The binder covers a largely helical surface of SKP1-like protein 1A from Ipomoea, together with the loops toward its C-terminus. This surface mixes hydrophobic patches with acidic and basic side chains, and the 87-residue minibinder lays two helices across it.

Target sequence: MSSSGANDGEKMVRLRTNDGEEFEVAESVAALSQTIKFVVEDSSMGENSVIPLPKVDGETLAKILEYCEVHTAAGKTNAEKKEFDQKFVEVEQAELYVLLTAADYLAISELKEKLVRRVVDMIKGKTPEEIRKTFNMENDLSPEEEEEIRNENPWAL

Starting binder sequence: QSEFERKRREFEEQLELDRAGLSYMFLRQVALVKREAEEEEGEETEEEKKEEVRESVERLQNIYRSILRAMEEDVEEEIEEAEEEEQ

In silico complex, binder last:
Amino acid sequence: MSSSGANDGEKMVRLRTNDGEEFEVAESVAALSQTIKFVVEDSSMGENSVIPLPKVDGETLAKILEYCEVHTAAGKTNAEKKEFDQKFVEVEQAELYVLLTAADYLAISELKEKLVRRVVDMIKGKTPEEIRKTFNMENDLSPEEEEEIRNENPWAL
Amino acid sequence: QSEFERKRREFEEQLELDRAGLSYMFLRQVALVKREAEEEEGEETEEEKKEEVRESVERLQNIYRSILRAMEEDVEEEIEEAEEEEQ
């Protein structure tokens, strides 16, 4: 108990994912998530409260927290952060979708922007058939099903 | 028919193709969300399943818009660069 510097121990935030895994991280790390930051700032929660995150699993949260720790670490140079980010987004399509969905849910803007850029780079200049191959998609929508879903989702026009 | 006008048309045509591919990708994802909700076993009510689907589709819509915006910004930059090169 000798952390000092005006109580140099940083406040910790406890998180629980939808598959029951729990994480404890520094508040500065968690604050990259606007979703978590809002709960911490708006809540009158006790010091031992656990913030449930029902829309992310433990494996995914662990990866996102690693990103957050790198980007809040005092000892990392901008070049080191950039190299980390490049490797972070070089993942298979299925994982990229999972990470992007989680980053959006957690409202981690810089990470979401980097993941969005990765998707753009994978799509740009490709035909729909090439996109299916790139994302390992099988076309199992019937023409009737596709039309129905398009009608229900005009935002995707 | 200047070189700039030709490049602008090519960029805009490619954007339309990229958008069509993105659209298909996300409509396919909407279909998967709906199928997974229908296949769920358990004590969830029909109303709970409908709300889960609605929330998932809303997140997909937000992500789609973010990606589309980034694509549009890239094309705007390419057009601006092509215009400057003609000057």

Every structure and outcome here is a computational prediction, and none comes from an assay. Each mutant is built on and compared with the template, the best design so far. All mutations are in the binder.

## Leu22Ile + Arg35His + Glu55Lys + Leu60Phe

This mutant is predicted to leave binding about unchanged. On helix 1, Ile22 packs more closely against target Ile123, while His35 gives up the salt bridges to target Asp140 and Glu145. On helix 2, Phe60 keeps leucine's contact with target Tyr97, and position 55 makes no lasting contact either way. The starting design remains the template.

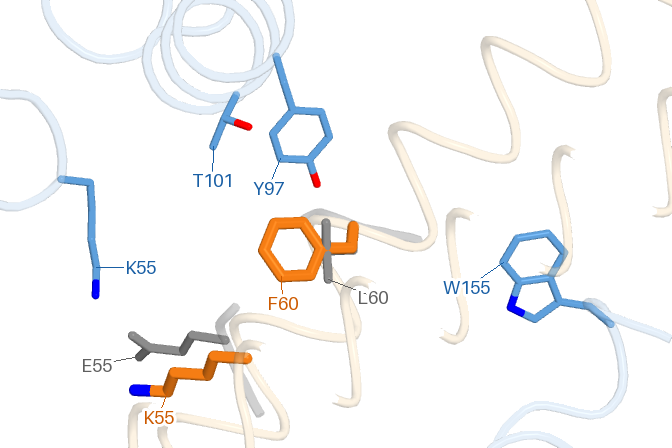
Leu60Phe and Glu55Lys with target Lys55, Tyr97, Thr101 and Trp155, showing old side chains in gray, new ones in orange and target residues in blue. Each close-up shows one of several predicted models, with close polar atoms joined by dashes; the text follows the consensus of the predictions, so the two can differ.

## Tyr24Trp

The calculation is indifferent to this mutation, which is not kept. Tyrosine hydrogen-bonds to target Asn139 and rests against Glu146, whereas tryptophan lies against Arg132 and Met137. The new packing may offset the lost hydrogen bond.

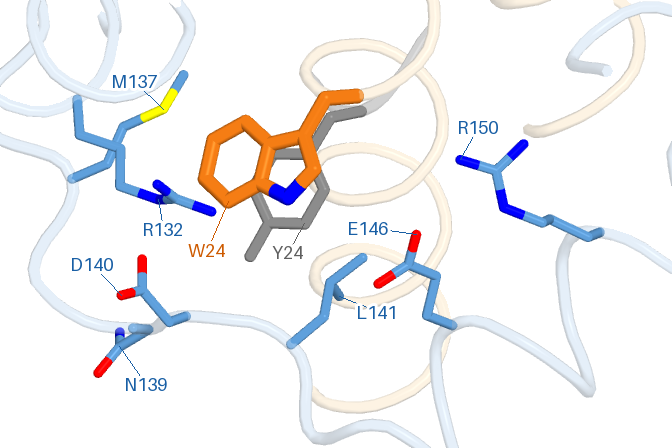
Tyr24Trp with target Arg132, Met137, Asn139 and Glu146.

## Ile63Ser

Ile63Ser is predicted to be harmless, and the template stays. The smaller, polar serine keeps contact with target Leu100 but loses Thr101. Binder Arg59 and Ile67 pick up Thr101 and Leu100 respectively, perhaps compensating.

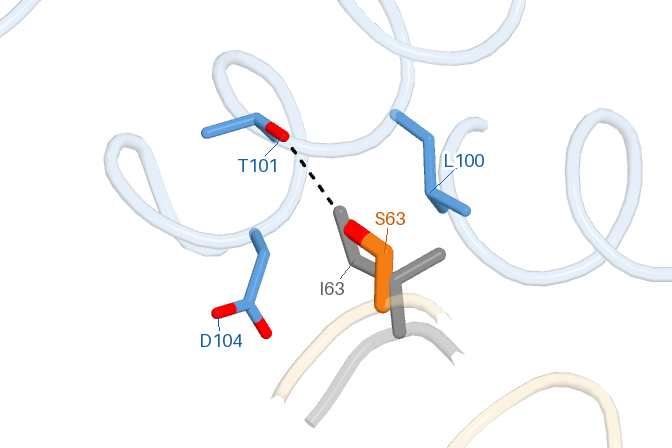
Ile63Ser with target Leu100, Thr101 and Asp104.

## Val30Phe + Glu55Ser + Ile63Gly + Asp74Leu

The calculation strongly disfavors this mutant, and it is dropped. It cannot be placed reliably on the target, so its contacts are unknown. Phenylalanine might crowd valine's site among target Ile149, Asn153 and Trp155, glycine might loosen helix 2, and leucine cannot form aspartate's salt bridges to target Arg117 and Lys124.

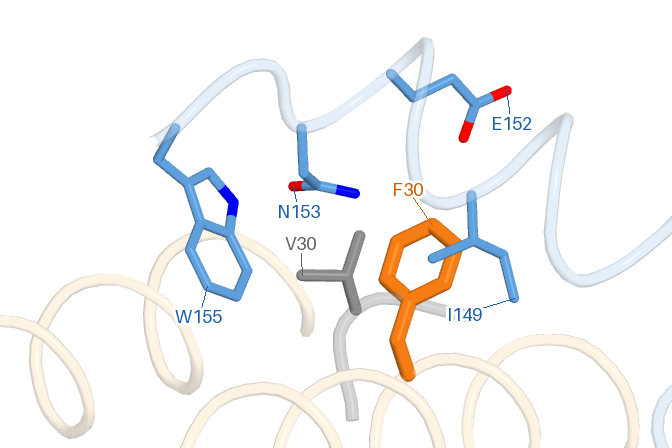
Val30Phe with target Ile149, Glu152, Asn153 and Trp155.

## Met71Leu

Predicted binding holds steady, and the template keeps methionine. Leucine on helix 2 covers the same target residues, Val120 and Ile123, suggesting that either hydrophobic side chain suits this patch.

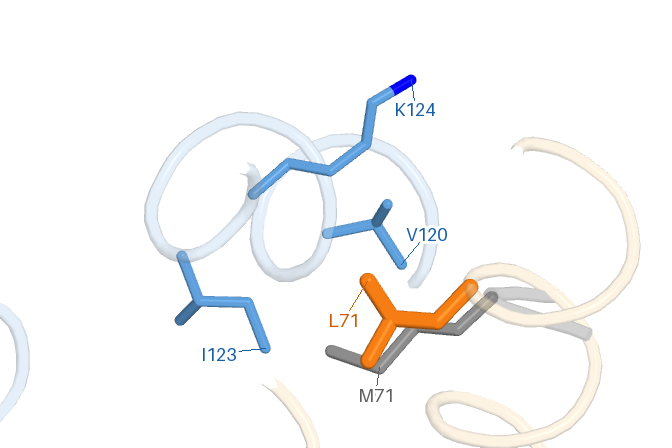
Met71Leu with target Val120, Ile123 and Lys124.

## Gly21Asp + Leu27Phe + Arg28Lys + Tyr64Leu

The modelled interface deteriorates sharply, so none of these is kept. Leu64 loses tyrosine's packing against target Trp155 and Ala156, and Phe27 also loses Ala156. Lys28 trades a salt bridge to target Asp140 for a hydrogen bond to the Asn136 backbone, while Asp21 brings a charge against hydrophobic target Ile131. Any of these could contribute.

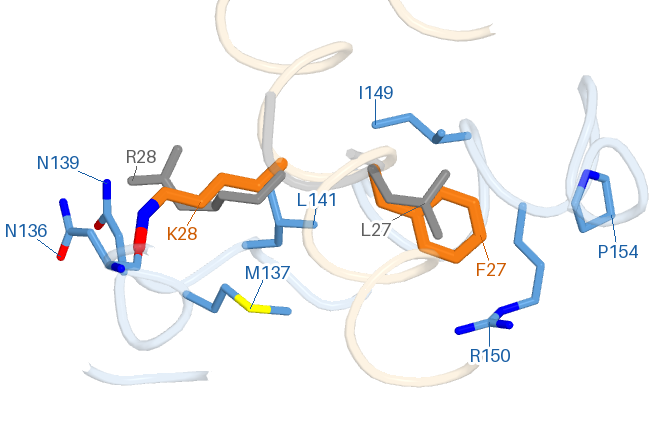
Leu27Phe and Arg28Lys with target Asn136, Met137, Leu141, Ile149 and Arg150.

## Gly21His

This mutation is predicted to boost binding and enters the template. Glycine on helix 1 only grazes target Ile131, whereas the histidine ring packs against both Pro128 and Ile131. It probably fills vacant space without imposing a full charge on a nonpolar patch, and replacing glycine may also steady the helix.

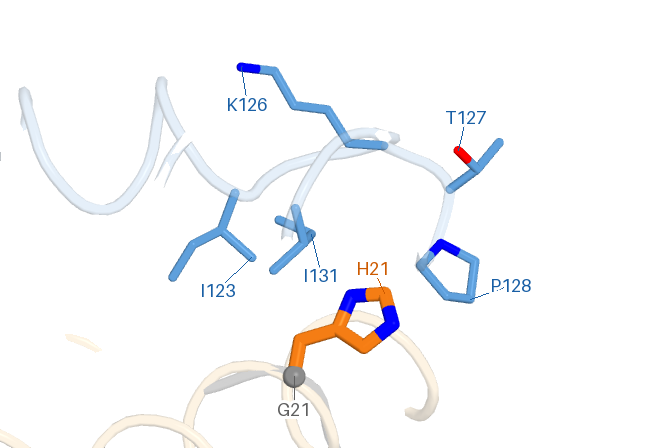
Gly21His with target Ile123, Lys126, Pro128 and Ile131.

## Asp74Tyr

Asp74Tyr is predicted to be very harmful and is discarded. Aspartate on helix 2 pairs with both Arg117 and Lys124 of the target. Tyrosine packs against Lys124 and hydrogen-bonds to it, but forms neither salt bridge. As the only mutation here, it strongly suggests that this basic site needs a negative partner.

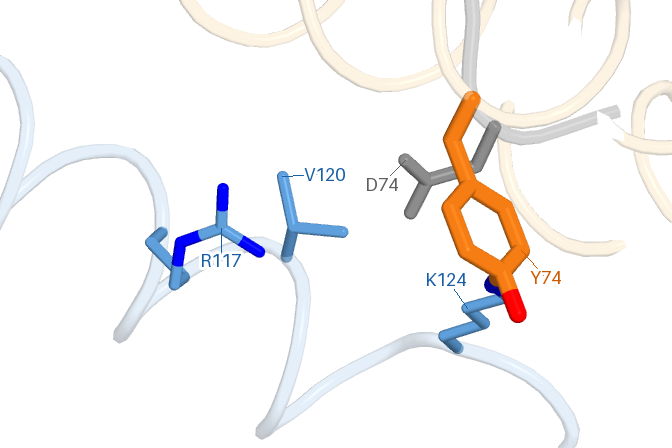
Asp74Tyr with target Arg117, Val120 and Lys124.

## Gln29Phe

The calculation disfavors this mutation, so glutamine stays. Phenylalanine keeps the contact with target Tyr97 and adds Gln93. However, binder Phe26 loses Tyr97, Met25 moves from target Ile123 to Val119, and Tyr24 loses its hydrogen bond to the target Leu141 backbone. The bulky ring may unsettle its neighbors on helix 1.

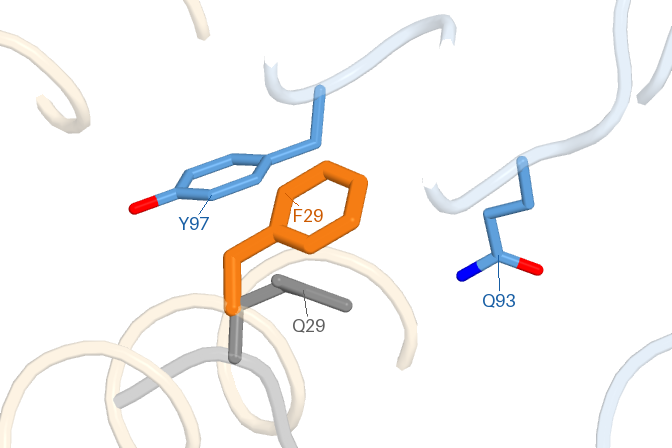
Gln29Phe with target Gln93 and Tyr97.

## Ala31Gly

The modelled interface is about as good as before, and the template is unchanged. Both residues merely brush target Leu141 and Ile149, so the methyl group seems to contribute little.

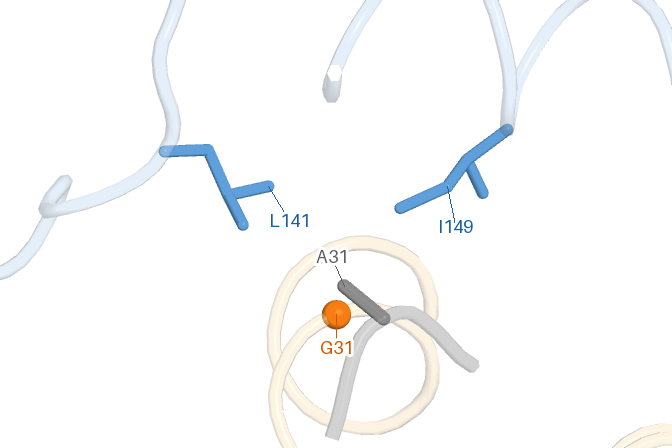
Ala31Gly with target Leu141 and Ile149.

## Tyr24Leu + Glu55Gln + Gln61Leu + Ile67Val

Together these are predicted to be neutral and are not adopted. Leu24 exchanges target Leu141 and Glu146 for Phe135, a natural hydrophobic partner. Leu61 loses target Trp155, the shorter Val67 keeps Val119 but loses Val116, and Gln55 has no stable partner. New contacts from helix 1, including binder Ala31 against target Leu141, may balance the losses.

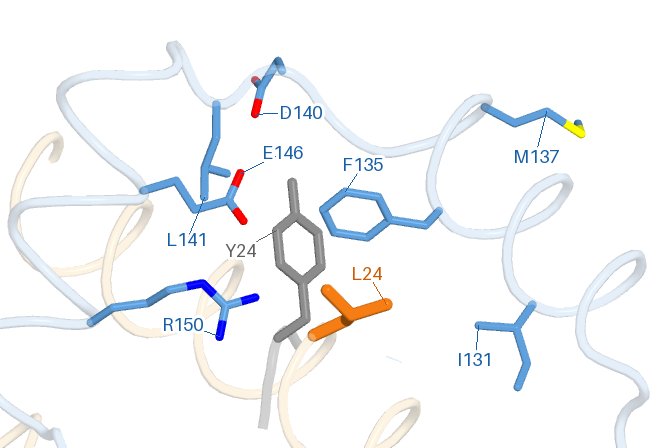
Tyr24Leu with target Phe135, Leu141 and Glu146.

## Asp18Glu + Arg28Glu + Leu60Phe + Ile63Leu

This combination is predicted to diminish binding and is set aside. Glu28 loses arginine's packing on target Met137 and Leu141 and its hydrogen bond to the Asn139 backbone, and sits near the like-charged Glu138. Repulsion is a plausible cause, though untested alone. Glu18 keeps its hydrogen bond to target Gly125 but loses Lys124, Leu63 swaps target Thr101 for Asp104, and Phe60 makes little contact.

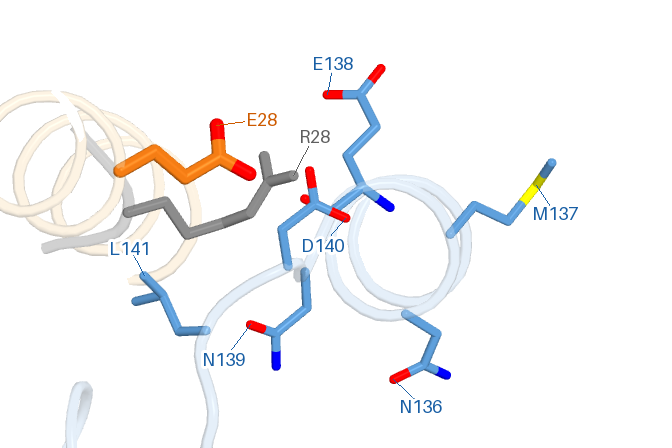
Arg28Glu with target Met137, Glu138, Asn139, Asp140 and Leu141.

## Met25Leu + Asn62Arg + Arg65Tyr + Ser66Arg

The modelled interface improves, and all four mutations join the template. On helix 2, previously unengaged positions find partners: Arg62 forms a salt bridge with target Asp104, despite nearby Lys112, and Tyr65 packs against target Trp155. Arg66 replaces serine's hydrogen bond to target Lys112 with a salt bridge to Glu113 and packing on Val116. Leu25 keeps target Ile123 but loses Tyr97 and Phe135. The helix 2 contacts could explain the gain, but no single mutation can be credited.

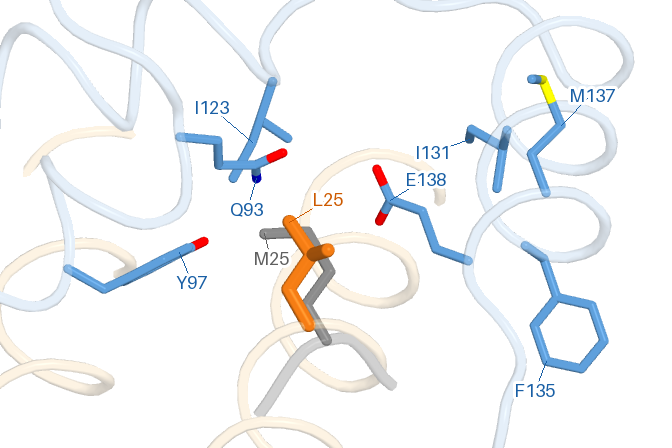
Met25Leu with target Tyr97, Ile123 and Phe135.

## Leu32Gly

The calculation registers no real change, and leucine stays. This helix 1 position has no persistent target contact with either residue, which probably explains the tolerance.

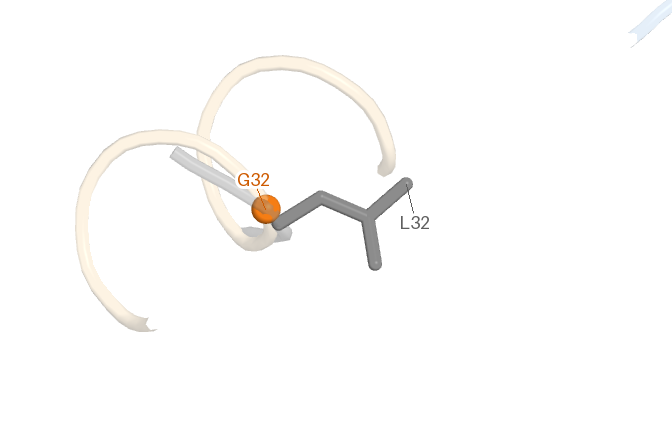
Leu32Gly, with no target residue near enough to be drawn.

## Ser23Gly

Ser23Gly is predicted to be harmless but is not carried forward. Glycine gives up serine's packing and backbone hydrogen bond with target Ala156. Binder Tyr64 gains a hydrogen bond to the target Trp155 backbone, possibly making up the difference.

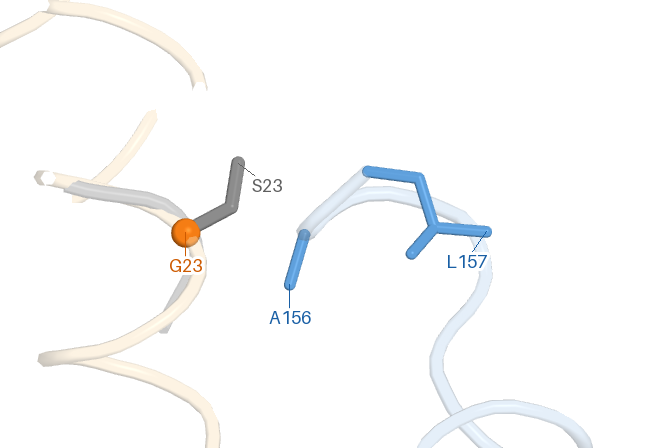
Ser23Gly with target Ala156 and Leu157.

## Gln14Asn + Arg35Ser + Ile63Phe + Arg66Met

The calculation rates this mutant level with the template, which stands. Asn14 loses target Gly125 and Lys126, and Ser35 loses the salt bridges to target Asp140 and Glu145. Met66 gives up the target Glu113 salt bridge but packs against Lys112 and Val116, while Phe63 extends its reach to target Tyr97. Added packing may offset the lost polar contacts.

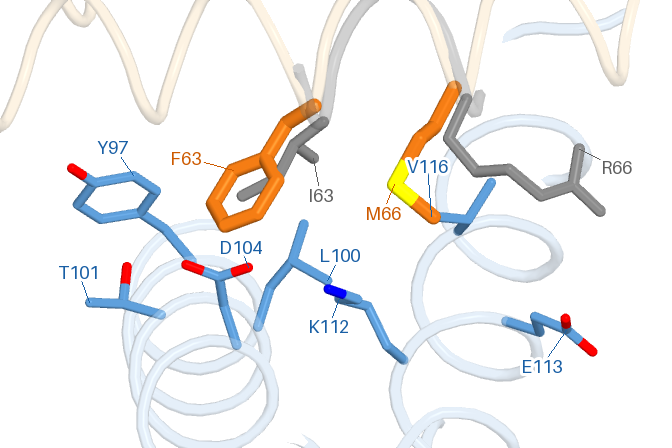
Ile63Phe and Arg66Met with target Tyr97, Leu100, Lys112, Glu113 and Val116.

## Leu17Gly + Asp18Ser + Leu27Ile + Tyr65Phe

These mutations are predicted to be harmful together and are not kept. Gly17 loses target Pro128, and Ser18 loses both the packing on target Lys124 and the hydrogen bond to the Gly125 backbone. Ile27 and Phe65 retain their predecessors' partners, so suspicion falls on positions 17 and 18, though neither is isolated.

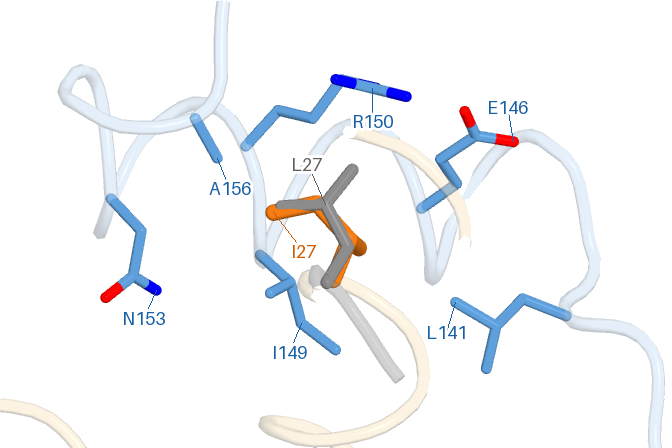
Leu27Ile with target Ile149, Arg150 and Ala156.

## The resulting design

The best design carries Gly21His + Met25Leu + Asn62Arg + Arg65Tyr + Ser66Arg. It is predicted to bind far better than the starting design, with a confidently modelled interface.

Final sequence: QSEFERKRREFEEQLELDRAHLSYLFLRQVALVKREAEEEEGEETEEEKKEEVRESVERLQRIYYRILRAMEEDVEEEIEEAEEEEQ

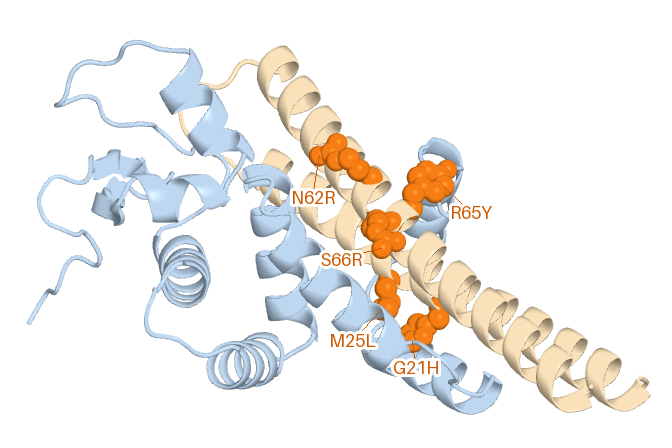
The final complex, with the target in pale blue, the binder in pale orange and side chains that differ from the start as orange spheres.

## What the predictions favor

The clearest preferences, each from a single mutation, are for histidine over glycine at binder position 21, against target Ile131, and for acidic Asp74 over tyrosine, opposite target Arg117 and Lys124.

The modelled interface also rests on hydrophobic packing. Binder Phe26, Leu27, Val30, Tyr64 and Tyr65 surround target Ile149, Trp155 and Ala156, while Leu22, Leu25, Ile67 and Met71 cover the patch from target Val116 to Ile123. Arginines at binder positions 28, 62 and 66 meet target Asp140, Asp104 and Glu113, and binder Leu17 and Asp18 hold the stretch from target Lys124 to Pro128. Evidence for these comes mostly from contacts and combined mutations, and position 66 also accepts methionine in one combination.

Binder positions 23, 24, 31, 32, 63 and 71 each tolerate a substitution alone, and the Arg35 salt bridges appear dispensable. The predictions argue against removing the charge at 74 or putting phenylalanine at 29. More tentatively, they discourage an acid at 28, a bulky ring at 30, shortening 17 and 18, and giving up the aromatic ring at 64.